# Designing a minibinder against myosin heavy chain

The surface this binder covers on myosin heavy chain combines a largely hydrophobic β-strand, a neighboring helical face, and several loops carrying polar and aromatic side chains. The target is a segment of the protein from a protostome animal, and the binder has 88 residues.

Target sequence: MITLNDNKPVWIRDNEHGFVIGKIQDITSDNITVQLNDNRKPLVVPYDSAFQAEEYDKDVDDNCALMYLNEATLLNNVRRRYKKDIIYNYVANILIAINPYKELRGVYSVDTMKKYNGKSLGVMPPHVFAIGMINFN

Starting binder: GEEIYIYELSEDIEAVITVYINDDGNLKIDIDIFEDGDLEEELTFELPPSLFPPFPPGDDVEYEAVLTEDENGDPLVLIVIVFYPDDQ

Here is the predicted structure of the unmutated complex.
Amino acid sequence: MITLNDNKPVWIRDNEHGFVIGKIQDITSDNITVQLNDNRKPLVVPYDSAFQAEEYDKDVDDNCALMYLNEATLLNNVRRRYKKDIIYNYVANILIAINPYKELRGVYSVDTMKKYNGKSLGVMPPHVFAIGMINFN
Amino acid sequence: GEEIYIYELSEDIEAVITVYINDDGNLKIDIDIFEDGDLEEELTFELPPSLFPPFPPGDDVEYEAVLTEDENGDPLVLIVIVFYPDDQ
Repeated sequence: MITLNDNKPVWIRDNEHGFVIGKIQDITSDNITVQLNDNRKPLVVPYDSAFQAEEYDKDVDDNCALMYLNEATLLNNVRRRYKKDIIYNYVANILIAINPYKELRGVYSVDTMKKYNGKSLGVMPPHVFAIGMINFN
Repeated sequence: GEEIYIYELSEDIEAVITVYINDDGNLKIDIDIFEDGDLEEELTFELPPSLFPPFPPGDDVEYEAVLTEDENGDPLVLIVIVFYPDDQ
């Protein structure tokens, strides 16, 4: 059981945004009441349906550096980094690369990929080999 | 179909990675870490296309997971997820 207190930030699953963040207002035996950041009426959701959230937005290369690593915090960190064109995300010994290949299909090459995210591909040696197996036709 | 990848990260640590398209059409990656045969970590990464613009038309997503090494020679599982546009 996670320890939830009033004013703790939590992520709540949302059909449109994946997760939405709010603050706990009240805790009962089976439910919590969460005030979302957009001034809507508070939500009442099952206690075990909420995900602990970071107090402040973080940008970490390895998601294991988050205070709370869960489905919501992982998605949030990866999504925010993706918006900054940072496509490589570690979870300890697992490296997740989300490559928006669409705009670069006609010019995708080892040299072009080295410039895409502002870092040398030589800093990430395994991705060059794996991407070559996936992307070169 | 569902794809399952099993990697030994160290003598006592095993990663089981399950990749599939769920009923909503989203790519889902379930990561289970076992230590000495006991499940120690469970993590799900679900990729809703709408959160990763510009998402290609037709929802074409390809993925591959491969065991490789980091810069120190330690085992690394690389999961590459690529959004391709529809066939031209």

Every structure and outcome here is computed by a model, and none has been tested in the lab. Each candidate is compared with the parent sequence, meaning the best design so far, and its swaps carry forward only if it becomes the new parent. Swaps are always in the binder.

## The pairing strand and nearby loops

The first candidate has proline in place of Leu76, a loop residue just ahead of the binder's sixth strand that rests against the target's Tyr90, Asn93 and Leu95. The calculation favors it, and it becomes the parent sequence.

Pro76 gives up that packing and makes a backbone hydrogen bond to target Asn93. The binder shifts, with its Tyr7, Ile29 and Thr68 now reaching target Asn93, Ile96 and Ile131, respectively. Backbone pairing with the target's strand moves along by one residue, to binder Leu78, Val80 and Val82. Proline restricts the backbone, which may encourage this alignment.

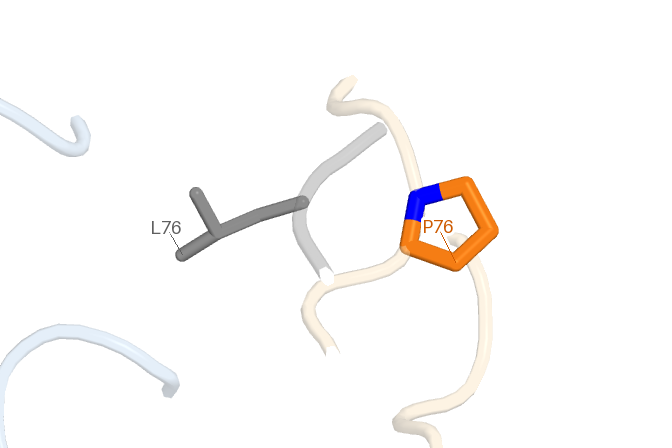
Proline in place of Leu76, with the old binder laid onto the new pose and no target residue near enough to draw; close-ups show old side chains in gray, new ones in orange and target residues in blue. Only one of the repeated predictions is pictured each time, with dashes for its possible hydrogen bonds; the discussion ignores those that don't recur across predictions.

Next comes glutamate in place of Val82, whose backbone pairs with target Ala97 and Asn99. The model finds this candidate much less likely to bind. Glu82 touches and hydrogen-bonds to Asn99, but the backbone pairing is lost both here and at binder Val80. Valine suits β-strands better than glutamate does, and one new polar contact probably cannot pay for the disrupted sheet.

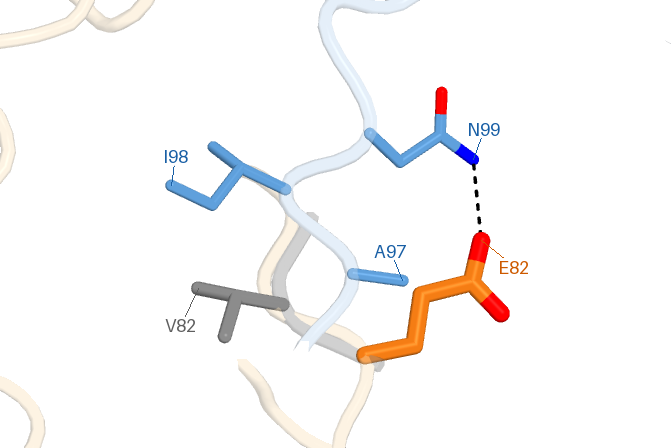
Glutamate in place of Val82, with target Ala97, Ile98 and Asn99.

Four swaps arrive together: lysine in place of Ile33, glutamine in place of Pro48, valine in place of Ala65 and lysine in place of Val66. None of the old residues has a consistent contact with the target. Predicted affinity is higher, so all four enter the parent sequence.

Only Gln48, in a loop, gains a contact, a hydrogen bond to the backbone of target Asn15. The other three lie in strands and might act through the binder's own fold. The gain cannot be assigned to any one of them.

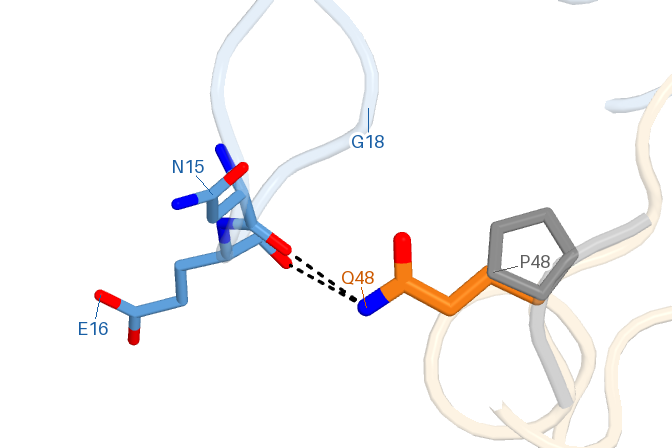
Glutamine in place of Pro48, with target Asn15, Glu16 and Gly18.

## The helical face and its surroundings

One candidate combines phenylalanine in place of both Ile29 and Leu43, tyrosine in place of Leu78 and valine in place of Ile79. On the target, Ile29 touches Ile96, and Leu43 touches Leu69, Asn70 and Leu74. Binder Leu78 packs against target Ile94 while pairing with Asn93 and Leu95, and binder Ile79 meets target Leu95 and Ile131.

The set is predicted to destabilize the complex greatly. The binder moves, Phe43 keeps only Leu69, and Tyr78 holds its backbone bonds but loses Ile94. Phe29 retains its contact and Val79 adds target Met133. Three new rings may be too bulky for this arrangement.

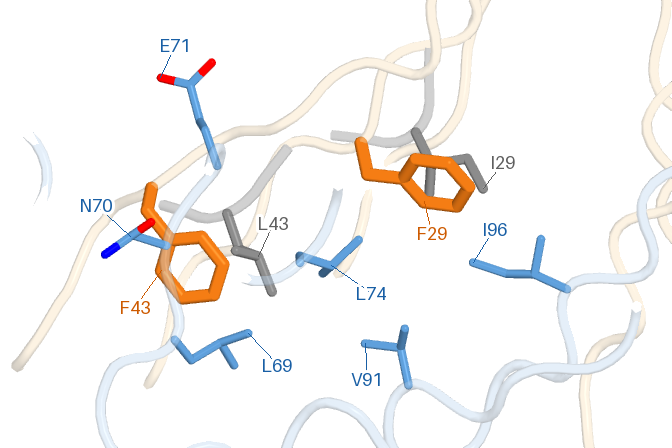
Phenylalanine in place of Leu43 and Ile29, with target Leu69, Asn70, Glu71, Leu74, Val91 and Ile96.

With tyrosine in place of Gln48, the swap falls on the residue that bonds to target Asn15. Predicted affinity is about the same, and glutamine stays. The ring lies against target His17, Gly18 and Leu75, and binder Ser50 gains hydrogen bonds, while binder Leu51 loses its bond to target Arg79. These changes seem to cancel, suggesting that the Asn15 bond is replaceable.

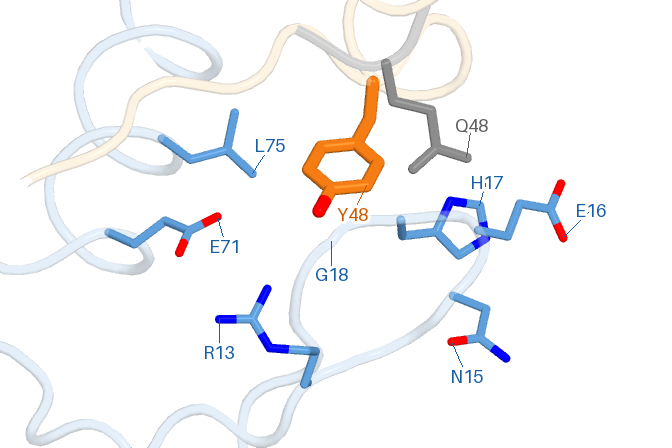
Tyrosine in place of Gln48, with target Arg13, Asn15, Glu16, His17, Gly18, Glu71 and Leu75.

Arginine in place of the binder's Glu71 reverses the charge of a loop residue that only grazes target Asn135. The calculation has no real preference, and the parent sequence is kept. Arg71 finds no lasting partner, which probably explains why the charge matters so little.

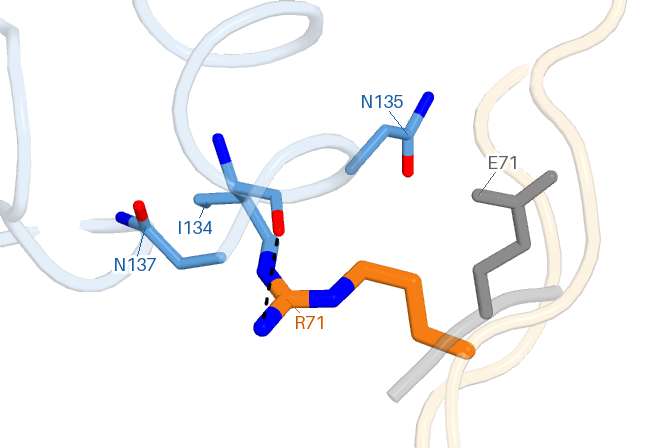
Arginine in place of binder Glu71, with target Ile134, Asn135 and Asn137.

Another candidate has proline in place of Ser50, glutamine in place of Leu78, alanine in place of Ile81 and arginine in place of Phe83. Ser50 brushes target Glu16, while the other three line the pairing strand, against target Ile94, Ala97 and Asn99, respectively. By the model, binding is far less likely, and no reliable bound structure emerges. Stripping three large hydrophobic side chains from one strand is a plausible cause.

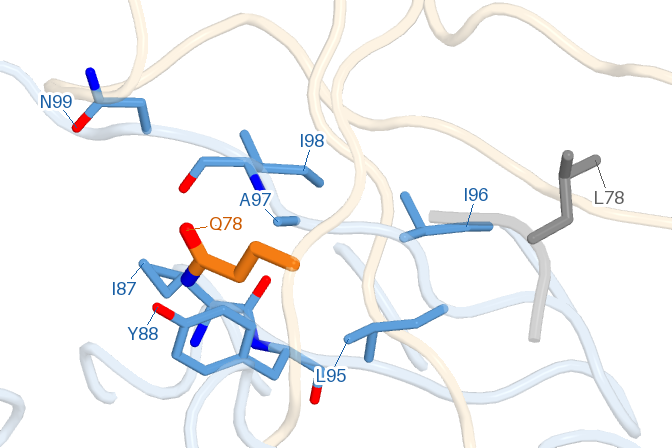
Glutamine in place of Leu78, with the variant laid onto the earlier design's pose beside target Ile87, Tyr88 and Leu95 through Asn99.

Now take tyrosine in place of Leu43, phenylalanine in place of Ser50, arginine in place of Ile79 and lysine in place of Ile81. The old residues lie, in order, by the target's Leu69–Leu74 patch, Glu16, Leu95 with Ile131, and Ala97. This combination is strongly disfavored by the calculation, which cannot place the binder with confidence. Two positive charges facing nonpolar surface could be costly, though the aromatic swaps may contribute.

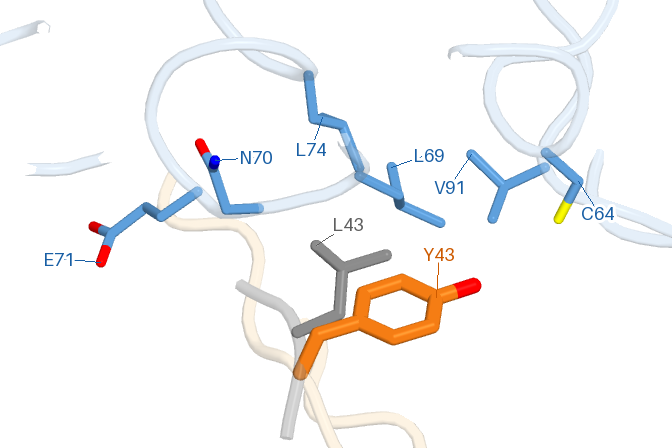
Tyrosine in place of Leu43, with target Cys64, Leu69, Asn70, Glu71, Leu74 and Val91.

Alanine in place of Leu51 shortens a loop side chain that touches target His17 and Arg79, the latter also through a backbone hydrogen bond. Predicted affinity is much lower. Ala51 keeps His17 and the hydrogen bond but no longer packs against Arg79. Further along, binder Pro53 and Pro54 lose their contacts with target Tyr82 and Tyr101. Leucine probably seats the whole loop by leaning on the arginine's hydrocarbon stem.

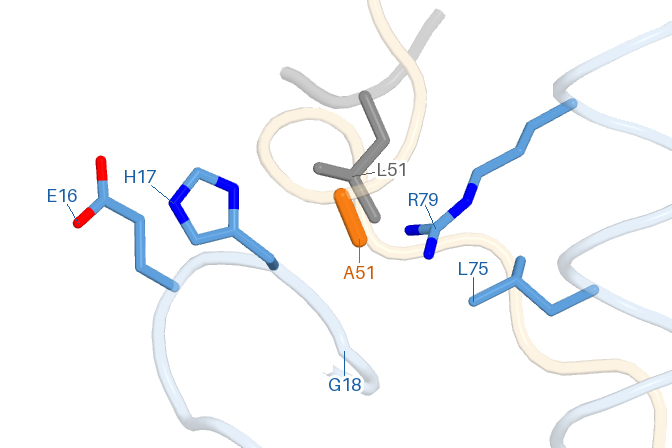
Alanine in place of Leu51, with target Glu16, His17, Gly18, Leu75 and Arg79.

Glycine in place of Leu51 is then tried alongside glutamate in place of Tyr7, valine in place of Pro54 and tyrosine in place of Phe83. Besides Leu51's partners, the old residues touch target Asn93, Tyr101 and Asn99, respectively. The candidate is much less likely to bind by the model, and its position on the target is unresolved. Losing the leucine might suffice, given the alanine result, but this set does not isolate it.

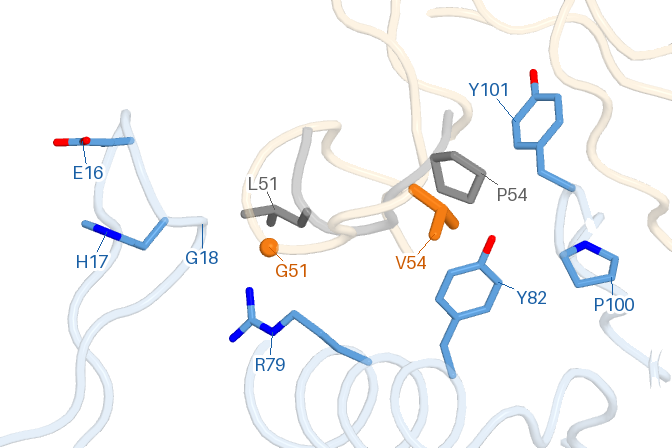
Glycine in place of Leu51 and valine in place of Pro54, with target Glu16, His17, Gly18, Arg79, Tyr82, Pro100 and Tyr101.

The next candidate has alanine in place of Leu43, arginine in place of Gln48, and tryptophan in place of both Val80 and Tyr84. Leu43 covers the patch around target Leu74, Gln48 bonds to Asn15, Val80 pairs with Leu95 and Ala97, and Tyr84 lies against Tyr101.

The calculation disfavors it heavily. The binder shifts, Ala43 no longer reaches Leu74, and Arg48 merely skims target Gly18. Trp84 makes a backbone bond to Tyr101, while Trp80 touches Ala97 but loses both pairing bonds. That break in the sheet may be part of the cost.

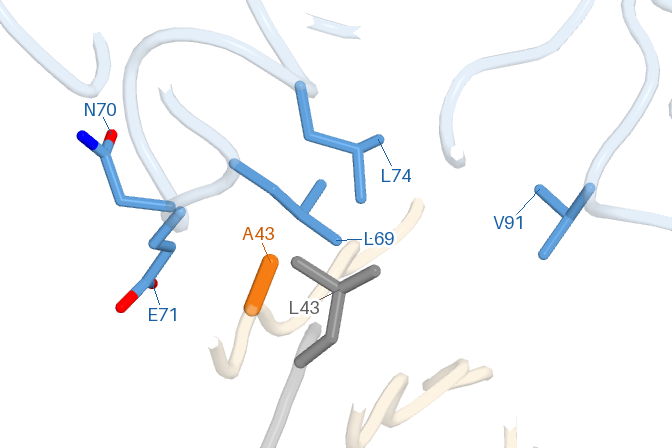
Alanine in place of Leu43, with target Leu69, Asn70, Glu71, Leu74 and Val91.

Tryptophan in place of Leu43 comes with glycine in place of Tyr7, leucine in place of Gln48 and tyrosine in place of Leu78. The original residues contact the target's Leu74 patch, Asn93, Asn15 and Ile94, in that order. Predicted affinity falls sharply, with no dependable structure to explain it. Every replacement for Leu43 so far belongs to a disfavored set, but none is tested alone.

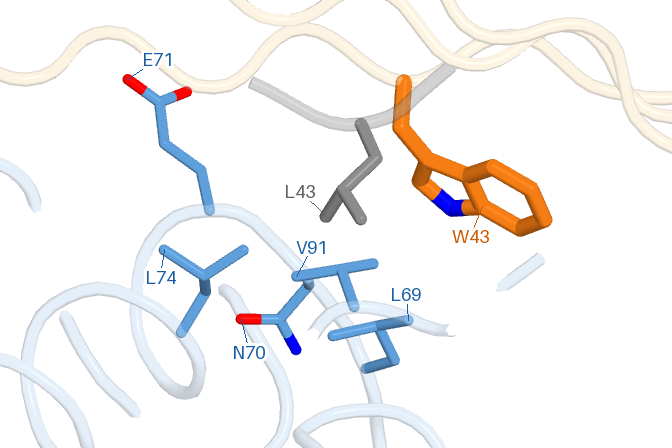
Tryptophan in place of Leu43, with target Leu69, Asn70, Glu71, Leu74 and Val91.

Tyrosine in place of Phe45 adds a hydroxyl to a ring on the binder's fourth strand, nestled among target Leu74, Leu75, Val78 and Ile96. It is predicted to destabilize the complex severely. Tyr45 hydrogen-bonds to target Asn63 and gains Val91, but leaves Leu75, and binder Leu43, Leu47 and Leu51 each lose a contact. The ring apparently repositions to satisfy its polar tip, disturbing its neighbors.

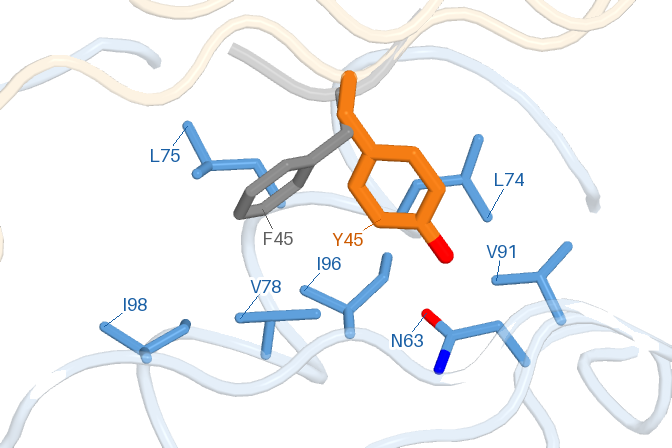
Tyrosine in place of Phe45, with target Asn63, Leu74, Leu75, Val78, Val91, Ile96 and Ile98.

Arginine in place of Phe45 puts a long, charged side chain at the same hydrophobic site. The model rates binding as far less likely and settles on no clear complex. Burying a charge is expensive, and both swaps at this position suggest that the pocket prefers a wholly nonpolar occupant.

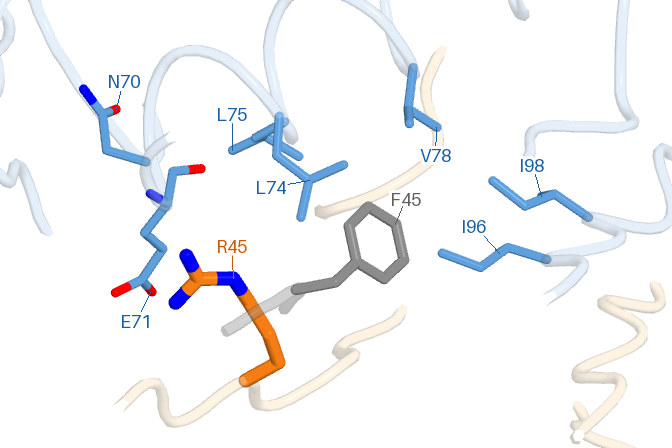
Arginine in place of Phe45, with the variant laid onto the earlier design's pose beside target Asn70, Glu71, Leu74, Leu75, Val78, Ile96 and Ile98.

## The proline-rich loop and the adjoining strand

Valine in place of Phe55 alters a loop residue lying against target Ile98 and Asn99. Predicted affinity is lower. Val55 loses both contacts and only just reaches target Tyr101, so it is probably too small to fill this space.

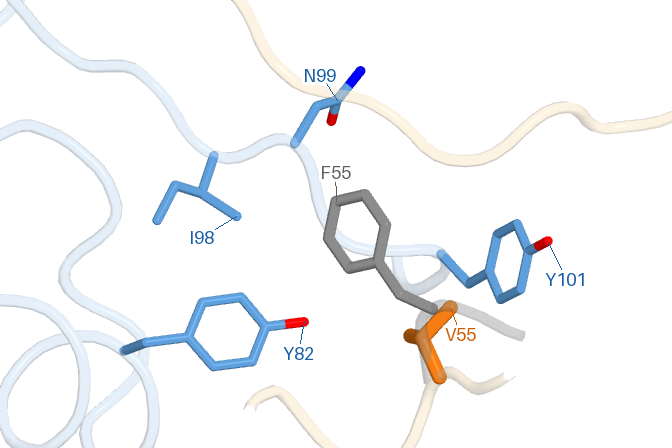
Valine in place of Phe55, with target Tyr82, Ile98, Asn99 and Tyr101.

A further set has alanine in place of Tyr7, glutamine in place of Glu46, arginine in place of Leu47 and phenylalanine in place of Leu51. Tyr7 touches target Asn93, Glu46 sits near the like-charged target Glu71, Leu47 meets Ile98, and Leu51 meets His17 and Arg79. The calculation strongly disfavors the set and yields no trustworthy placement. Any relief of charge repulsion is seemingly outweighed, perhaps by setting arginine against nonpolar Ile98.

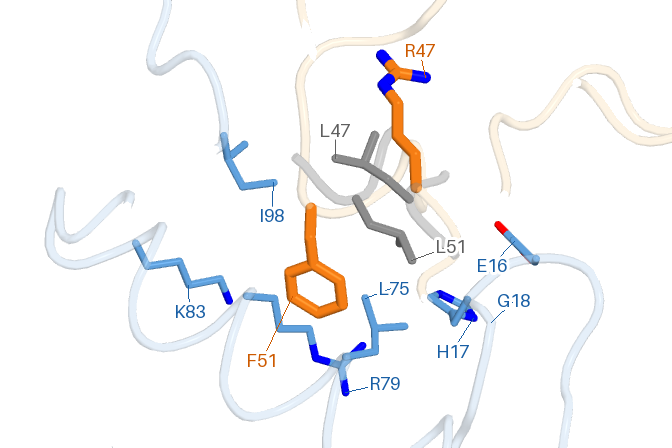
Phenylalanine in place of Leu51 and arginine in place of Leu47, with target Glu16, His17, Gly18, Leu75, Arg79, Lys83 and Ile98.

Phenylalanine in place of Pro54 changes a residue that rests on target Tyr101. By the model, this candidate is less likely to bind. Phe54 contacts target Lys102 instead, and binder Pro53 trades its backbone bond to target Tyr82 for packing on Tyr82 and Lys83. Proline likely both shapes the loop and fits against the tyrosine ring.

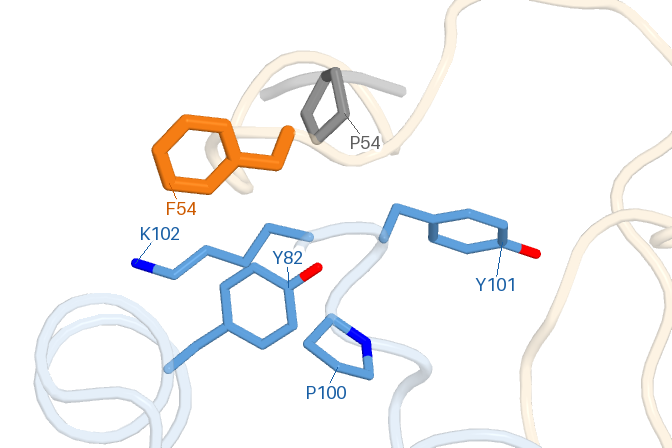
Phenylalanine in place of Pro54, with target Tyr82, Pro100, Tyr101 and Lys102.

Consider tryptophan in place of Phe55, valine in place of Ile81, leucine in place of Phe83 and phenylalanine in place of Tyr84. The old residues touch, respectively, target Ile98 with Asn99, Ala97, Asn99 and Tyr101. Predicted affinity hardly moves, and the parent sequence stands.

Val81 and Phe84 keep their contacts, while Trp55 and Leu83 touch only lightly. All four remain hydrophobic, which may be enough here. Since tryptophan also loosens the contacts at position 55, those contacts alone do not explain valine's penalty there.

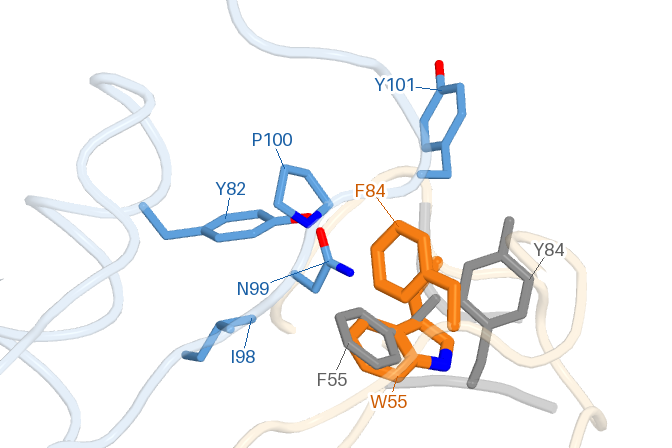
Phenylalanine in place of Tyr84 and tryptophan in place of Phe55, with target Tyr82, Ile98, Asn99, Pro100 and Tyr101.

Leucine in place of Val80 lengthens a residue whose backbone pairs with target Leu95 and Ala97. The swap is predicted to destabilize the complex. Both bonds survive, and binder Thr68 even gains target Asn135, so the contacts do not account for the result. Valine's stronger preference for β-strands is one possibility.

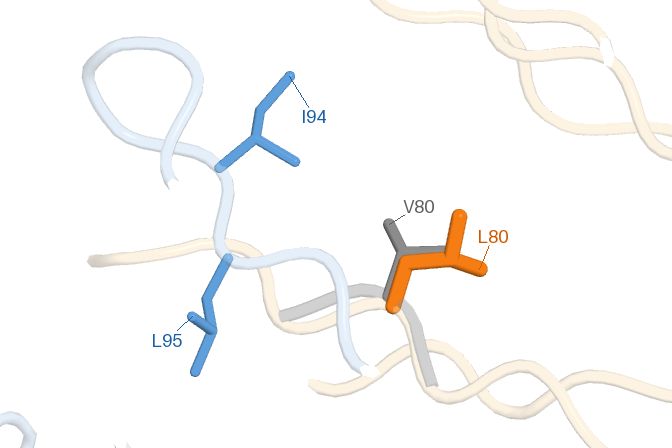
Leucine in place of Val80, with target Ile94 and Leu95.

## What the target wants from a binder

The best design overall is the third candidate, carrying Pro76 together with Lys33, Gln48, Val65 and Lys66. The model is confident in its interface and finds it far more likely to bind than the starting binder.

Final binder: GEEIYIYELSEDIEAVITVYINDDGNLKIDIDKFEDGDLEEELTFELQPSLFPPFPPGDDVEYEVKLTEDENGDPPVLIVIVFYPDDQ

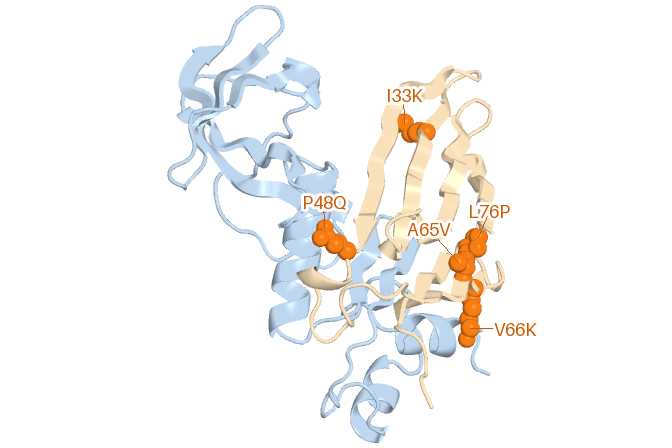
The whole final complex, with the target in pale blue, the binder in pale orange and side chains that differ from the start as orange spheres.

The predictions favor a binder strand that pairs with the target from Asn93 to Asn99 through binder Leu78, Val80 and Val82, with Pro76 leading in and valine at both 80 and 82. Against the helical face, they favor a nonpolar ring at binder position 45, covering target Leu74, Leu75, Val78 and Ile96. In the binder's loop they favor leucine at 51, proline at 54 and a large aromatic at 55. Binder Phe52 also packs broadly against the helix, but is never varied.

Keeping binder Leu43, Leu47 and Ile79 looks prudent, although that evidence comes only from combined swaps. There appears to be more freedom at binder positions 48 and 71, and for conservative hydrophobic changes at 81, 83 and 84.

The calculations argue against polar groups in the Phe45 pocket, charges along the pairing strand and shrinking the loop's hydrophobic side chains. A new hydrogen bond, as with binder Glu82 or Tyr45, is not predicted to repay the pairing or packing lost with it.